# Fitting a nanobody to a DUF402 domain

An aromatic patch bordered by charged loops poses a double problem for a binder. It has to cover nonpolar surface while finding partners for any polar groups it cuts off from water. The target here, a DUF402 domain-containing protein from Chloroflexota, presents just such a site.

Target sequence: MITVVKQNPLGEAKVQYQGEIVERTSHKVIIQAYWSRTTKNLGYTSFEPGDRFIEYYYSNRWFNIFDIASTDGERKGWYCNIAEPAVIFDNRIEQVDLLLDVWVTPKGETLILDEDE

Starting nanobody: QVQLQESGGGLVQAGGSLRLSCAASERTIGKYAIGWFRQAPGREREFLAQISRSGRRAYYAESVKDRTTISRDNAKNTVYLEMNNLNADDTGIYFCAAYDPGWSPIWGDWAYWGQGTQVTVSS

Backbone model:
């Protein structure tokens, strides 16, 4: 198990959860986690309890990637966060979200999120 | 913290329409993605619609999307909800809410809420 801590640009750390390590290399950690909160409807997708998240974190890249599928295995899409490089410890991942995100549908359509033009 | 104020509620005849307004303190509505919700007595609060900060993207609950429009005019500090063909099931308190701009959509939440405006649909 590894703990993920998400921070906003002001340094607030309100989001924390655990996942299972799938792969670890020198600059990358892939974890498997599940949506454990109540259903979140974003309009273009929703996240429901039990949805599977395969999360890619990098200590040398300015993004992370979530590969998201429903409980029956059907892919919902990819959620890509622009974020400071992850700080990766043995049992903890910390990352500052930079509030620019991209949603990619299973068909490859992209939506830039939090647009403020 | 932003303060939101709904207006435009009241008594509406069945089959009629409503147009609600949401305004933000200090004329800051344009800083927020805005959602509209409603709550009937004894029921859970229900999402109706949301609109991005620029107004270029809007999303609707499936149950109301055929008769509902959300729009915004940031120069007038206002987000609107229009709903047509009202019936008794549309009676409730309607709230606007602002999404937390300090968090991305996946991590944030509807952080700031208005006090609500009552809509009552009569036959």
């Amino acid at each position: 198990m590894i703990t993920v801590v998400k921070q906003n640009p002001l340094g607030e750390a309100k989001v924390q959860y655990q996942g299972e390590i799938v792969e670890r290399t020198s600059h990358k950690v892939i974890i498997q986690a599940y949506w454990s909160r109540t259903t979140k409807n974003l309009g273009y997708t929703s996240f429901e309890p039990g949805d599977r998240f395969i999360e890619y974190y990098y200590s040398n890249r300015w993004f992370n990637i979530f590969d998201i599928a429903s409980t029956d295995g059907e892919r919902k899409g990819w959620y890509c966060n622009i974020a400071e490089p992850a700080v990766i410890f043995d049992n903890r991942i910390e990352q500052v979200d930079l509030l620019l995100d991209v949603w990619v549908t299973p068909k490859g359509e992209t939506l830039i999120l939090d647009e403020d033009e | 913290q932003v303060q939101l104020q709904e207006s435009g509620g009241g008594l509406v005849q069945a089959g009629g329409s409503l147009r609600l307004s949401c305004a933000a303190s200090e004329r800051t509505i344009g800083k927020y993605a805005i959602g509209w919700f409603r709550q009937a007595p004894g029921r859970e609060r229900e999402f109706l619609a949301q609109i991005s900060r620029s107004g270029r993207r809007a999303y609707y609950a499936e149950s109301v999307k055929d008769r509902t429009t959300i729009s915004r005019d940031n120069a007038k500090n206002t987000v609107y909800l229009e709903m047509n063909n009202l019936n008794a099931d549309d009676t409730g308190i309607y709230f606007c809410a602002a999404y937390d701009p300090g968090w991305s959509p996946i991590w944030g939440d509807w952080a700031y809420w208005g006090q609500g405006t009552q809509v009552t649909v009569s036959s």

All structures and binding effects described here are computed, not measured. Residues are numbered sequentially along each chain, without an antibody numbering scheme.

In the starting model, the binder's CDR3 loop lays W103, I106 and W107 against the target's strands and nearby loops, while CDR2 arginines pair with the target's acidic E115, D116 and E117. Each variant is made from the best design so far, called the parent, and compared with it.

## Variant 1

S104->N/W107->F scores far below the parent. Binder S104 had hydrogen-bonded to target D97, and W107 had rested against target K6, V15, Y17 and F66. The variant cannot be placed reliably, so the effects of the longer polar side chain and the smaller ring remain unclear.

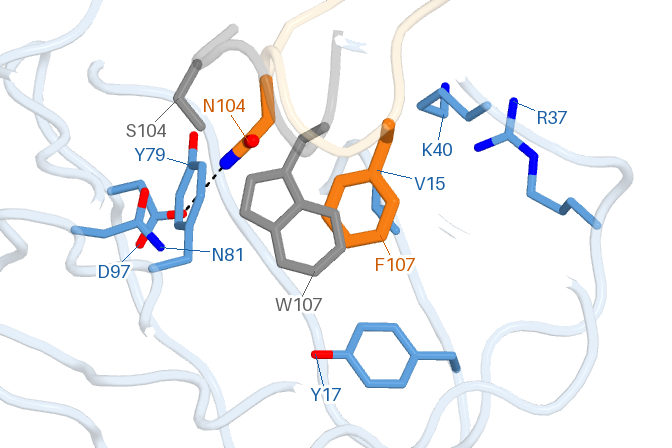
W107->F and S104->N near target V15, Y17 and D97, with old side chains gray, new ones orange and target residues blue. Each close-up shows one of several predicted models, with close polar atoms joined by dashes; the description keeps to bonds found in a majority of the models.

## Variant 2

R53->F/R57->Y/S104->I comes out far behind in the prediction, with no dependable binding geometry. The lost arginines had formed salt bridges with target D116 and E115, and isoleucine cannot replace serine's hydrogen bond to target D97. Leaving these acids without partners is a plausible cost.

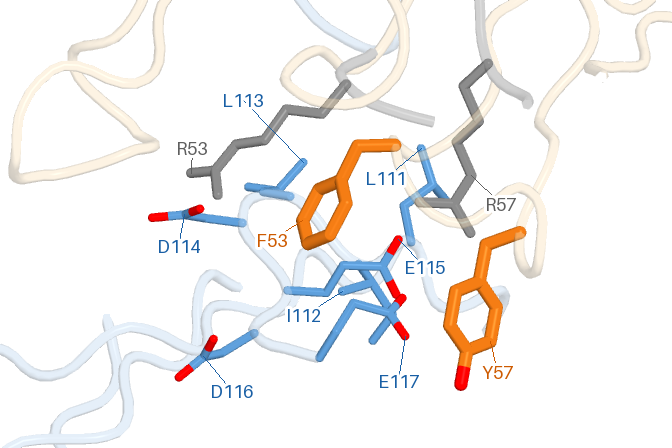
R53->F and R57->Y beside the target stretch from L111 to E117.

## Variant 3

Y99->R/G108->A scores above the parent and is carried forward. Binder Y99 only grazed target K40 and L42, whereas R99 forms a salt bridge with target E117, which binder R56 gives up. A108 keeps glycine's backbone hydrogen bond to target K40.

Elsewhere, binder S104 gains a hydrogen bond to target D101, Q50 bonds to the target's L42 backbone, and R57 pairs with target D116. Extra positive charge near the acids may help, though neither substitution is tested alone.

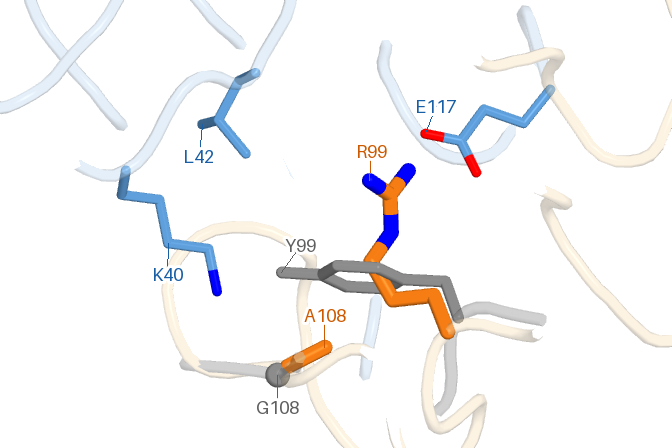
G108->A and Y99->R with target K40, L42 and E117.

## Variant 4

With R57->N/W103->Y/I106->M, the design falls far behind in the prediction. The substitutions remove the charge that paired with target D116, shrink the ring lying on the target's K6 to V15 segment, and replace a branched side chain among the target's aromatics with a flexible one. No trustworthy pose emerges to show which matters.

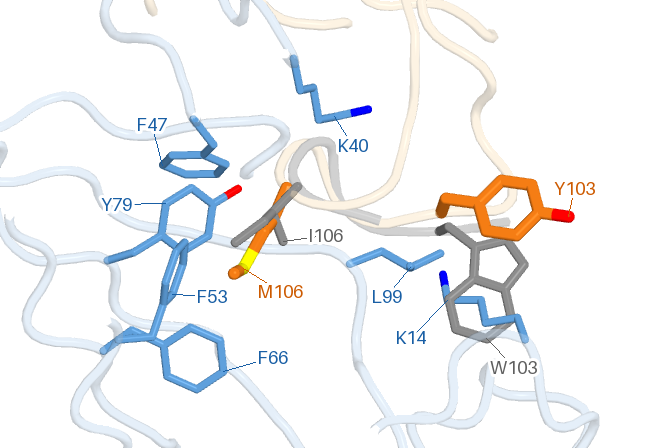
I106->M and W103->Y near target K14, F47, F66 and Y79.

## Variant 5

S52->I/R57->K/A111->D comes out far ahead in the prediction and becomes the parent. Where binder R57 contacted target L111 and D116, K57 hydrogen-bonds to the target's I112 backbone and forms a salt bridge with E117. The binder's framework residue F47 also settles against target N41, L42 and G43.

Meanwhile, binder I52 loses serine's hydrogen bond to the target's D116 backbone, and binder position 111 makes no lasting contact before or after. The gain may reflect better overall seating, but it cannot be assigned to one substitution.

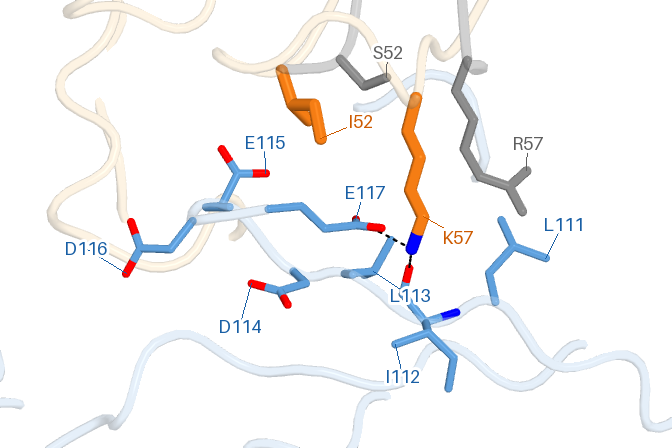
R57->K and S52->I beside target I112, D116 and E117.

## Variant 6

K57->N/I106->M/A108->S scores far below its parent. Binder M106 still lies among the target's aromatics, and S108 retains the backbone bond to target K40. However, the shorter, neutral N57 loses lysine's links to target I112 and E117, and binder S104 lets go of target D101. These polar losses may outweigh a new salt bridge from binder D109 to target K40.

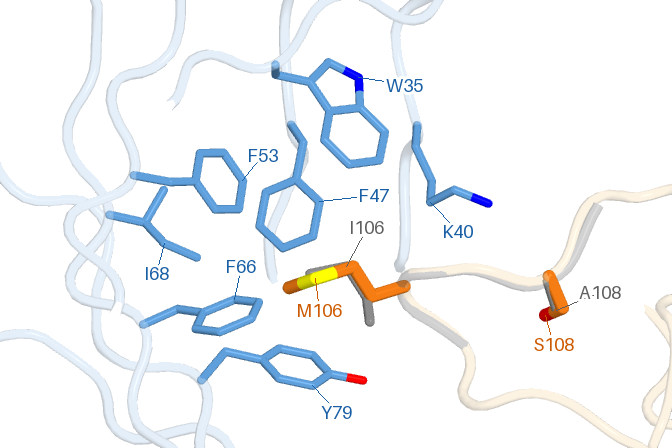
I106->M and A108->S with target W35, K40, F53 and F66.

## Variant 7

The prediction puts G102->T/P105->K/I106->V far behind. Binder K105 gains a salt bridge to target D101, while T102, like glycine, makes little contact. The smaller V106 no longer reaches target W35, and binder W103 loses its packing against target K6, E12 and A13. The new charge pair apparently fails to offset a poorer fit along the loop.

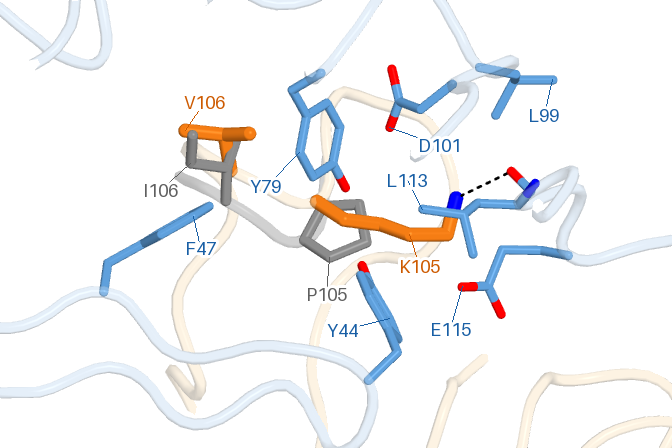
I106->V and P105->K near target F47, Y79, D101 and L113.

## Variant 8

A33->P/P101->V/G102->N scores above the parent, and all three substitutions are kept. Binder G102 had only brushed the target, but N102 makes a backbone hydrogen bond to target N8 and leans on L10. Binder positions 33 and 101 remain at the margin of the interface. N102 offers the most visible explanation, although gaining one proline and losing another could also reshape the loops.

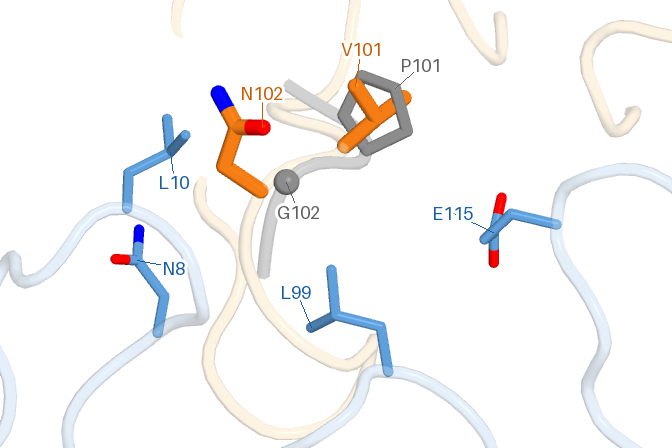
G102->N and P101->V with target N8, L10 and L99.

## Variant 9

R99->Y/N102->G/A108->G lands far behind in the prediction and yields no reliable pose. In the parent, binder R99 pairs with target E115 and N102 engages target N8 and L10, so losing those contacts is a likely cost. All three replacements restore starting residues, which suggests that their fit depends on the surrounding sequence.

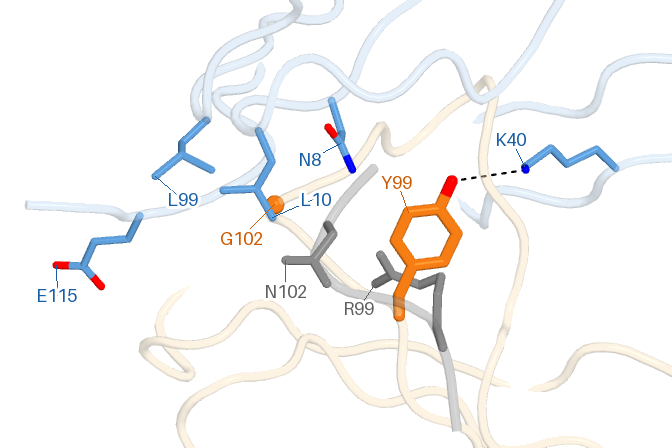
N102->G and R99->Y near target N8, L10 and E115.

## Variant 10

S104->W/P105->D/I106->F scores far below the parent. Binder W104 trades serine's hydrogen bonds with target D97 and D101 for contact with target L42. D105 pairs with target K6 but also sits near the like charge of target D97. Since binder F106 keeps most of the aromatic contacts, bulk and negative charge beside the aspartates look like the larger problem.

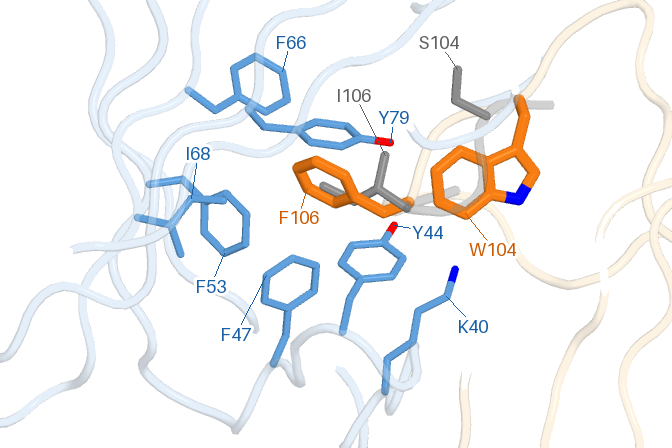
I106->F and S104->W among target Y44, F47, F66 and Y79.

## Variant 11

Combining I52->W/S104->N/A108->P leaves the design far behind in the prediction, with its placement uncertain. Proline lacks a backbone NH, which could break the bond that binder A108 made to target K40. The larger side chains might also disturb binder position 52 against target E115, or position 104 beside target D97 and D101.

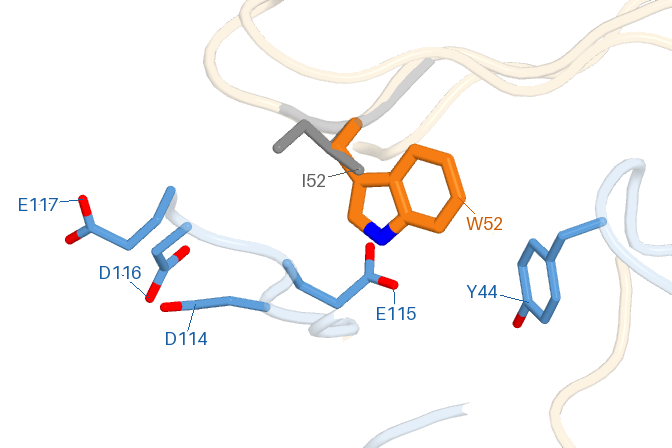
I52->W laid onto the parent's pose, near target Y44, E115 and D116.

## Variant 12

R53->S/R99->L/N102->L scores far below the parent. It removes the charges that paired with target D116 and E115 and alters the residue next to target N8 and L10. No convincing complex is predicted, so a weaker attraction to the acidic stretch is only a plausible reading.

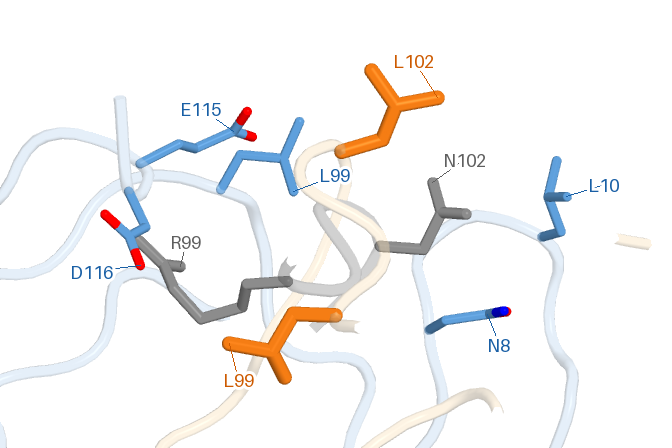
N102->L and R99->L with target N8, L10 and E115.

## Variant 13

R56->Y/N102->F/W103->Y comes out far behind in the prediction. Binder R56 had little contact to lose, but F102 drops the backbone bond to target N8. Y103 gains a hydrogen bond to the target's K14 backbone while giving up K6, Q7, E12 and A13. Tyrosine's single ring seems too small for the surface that tryptophan covers.

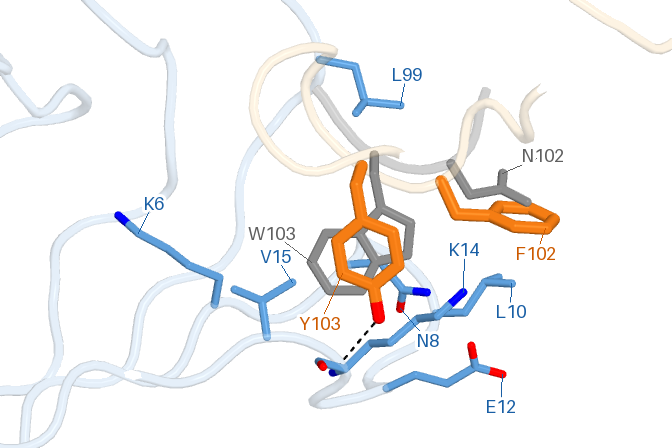
W103->Y and N102->F against target K6, N8, L10 and K14.

## Variant 14

The variant carrying I52->L/R99->S/S104->A scores far below the parent and has no well-defined pose. Binder S99 cannot form a salt bridge with target E115, the residue that I52 also touched. A104 lacks the hydroxyl that bonded to target D97 and D101, hinting that small size alone is not enough there.

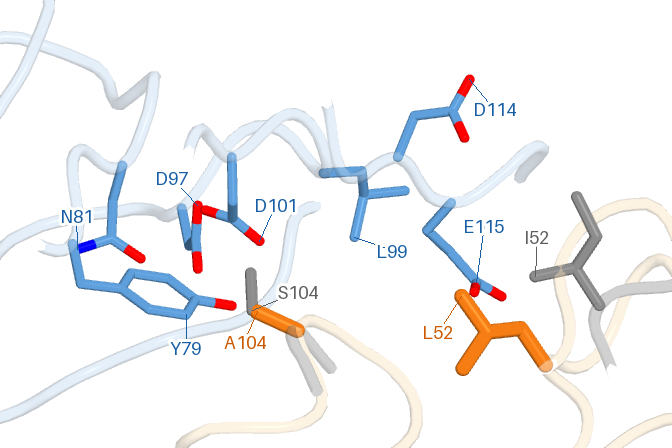
S104->A and I52->L near target D97, D101 and E115.

## Variant 15

S54->R/W103->S/W107->S falls far behind in the prediction. Binder S103 only skims the target, S107 keeps just target V15, and R54 finds no firm partner. The nanobody shifts, making new CDR2 contacts but losing the bonds from K57, R99 and N102 to target I112, E115 and N8. The broad tryptophan rings probably help hold it in register.

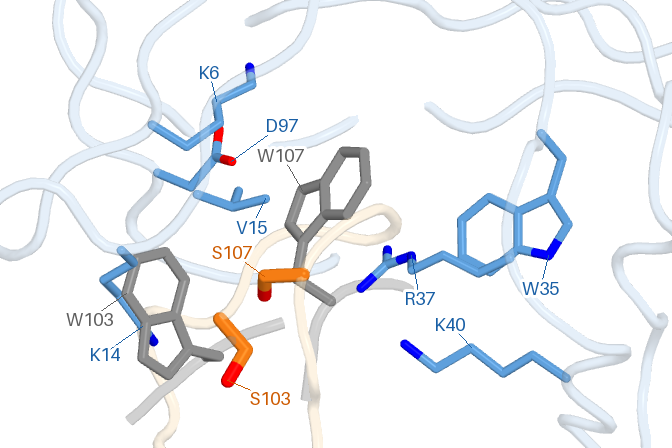
W107->S and W103->S with target K6, K14 and V15.

## Variant 16

R53->H/S104->N scores far below the parent. Binder N104 keeps the hydrogen bonds to target D97 and D101 and even adds N81. However, the mostly neutral H53 loses the salt bridge to target D116, binder R99 loses target E115, and binder D100 approaches the like charge of target E12. Extra local hydrogen bonding seems unable to make up for poorer charge pairing elsewhere.

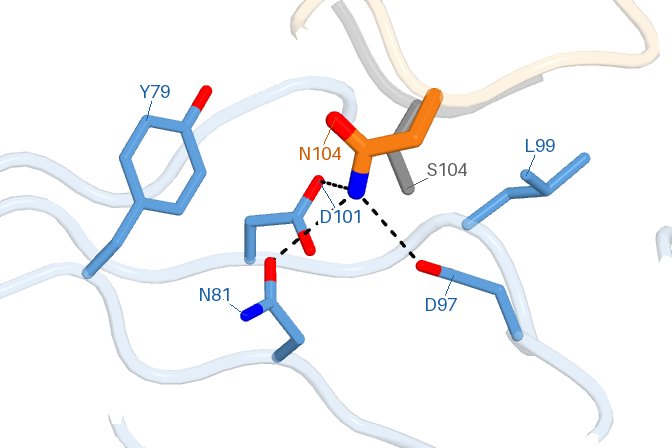
S104->N beside target N81, D97 and D101.

## Variant 17

K57->L/N102->A/P105->Q comes out far behind in the prediction. Binder A102 and Q105 preserve the backbone bonds to target N8 and K40, and Q105 adds a hydrogen bond to target Y44. Yet L57 cannot bond to the target's I112 backbone, A102 misses target L10, and binder S104 loses target D101. Any of these losses could contribute.

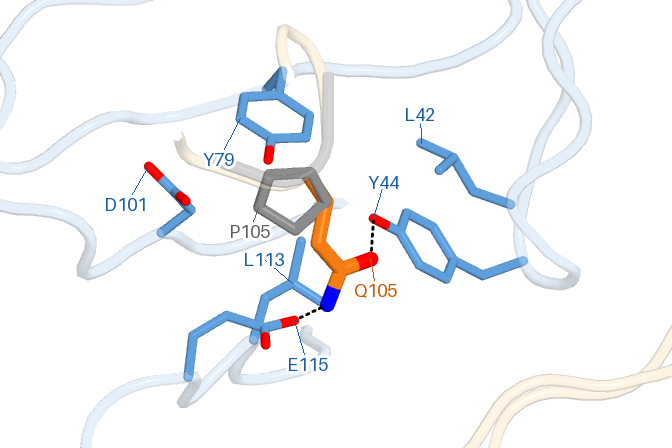
P105->Q near target L42, Y44 and D101.

## The final design

Variant 8 is the best overall and scores far above the starting nanobody. It carries A33->P/S52->I/R57->K/Y99->R/P101->V/G102->N/G108->A/A111->D, and its interface is predicted with confidence.

Final sequence: QVQLQESGGGLVQAGGSLRLSCAASERTIGKYPIGWFRQAPGREREFLAQIIRSGRKAYYAESVKDRTTISRDNAKNTVYLEMNNLNADDTGIYFCAARDVNWSPIWADWDYWGQGTQVTVSS

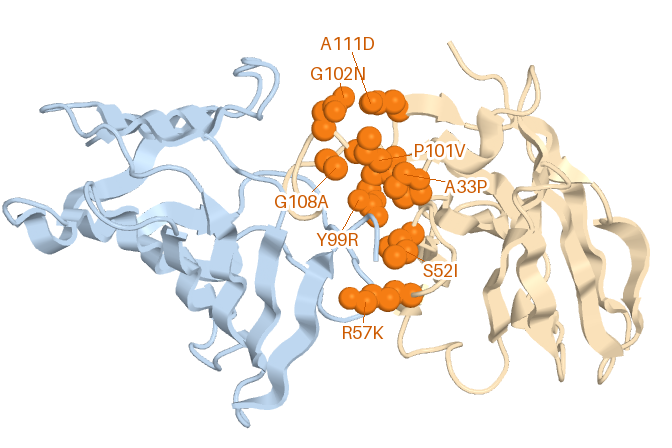
The final complex, with the target pale blue, the binder pale orange and side chains that differ from the start shown as orange spheres.

## What this target wants

Every variant changes several residues, so preferences at single positions are inferences. The predictions favor a CDR3 with tryptophan at 103 across the target's K6 to V15 segment, tryptophan at 107 against target V15, Y17 and F66, and isoleucine at 106 among target W35, F47, F53, F66 and Y79.

Around that core, they favor a small hydroxyl at binder 104 for target D97 and D101, asparagine at 102 beside target N8 and L10, and a backbone at 105, 106 and 108 that can bond to target K40. The acidic end suits long, basic side chains, with binder R53 meeting target D116, R99 meeting E115, and K57 reaching the nearby I112 backbone. Binder F47, Q50 and Y59 cover the target's N41 to Y44 loop.

The predictions disfavor combinations that shrink the tryptophans, neutralize binder positions 53, 57 or 99, or replace S104, P105 or I106, even when the replacement makes an attractive new contact.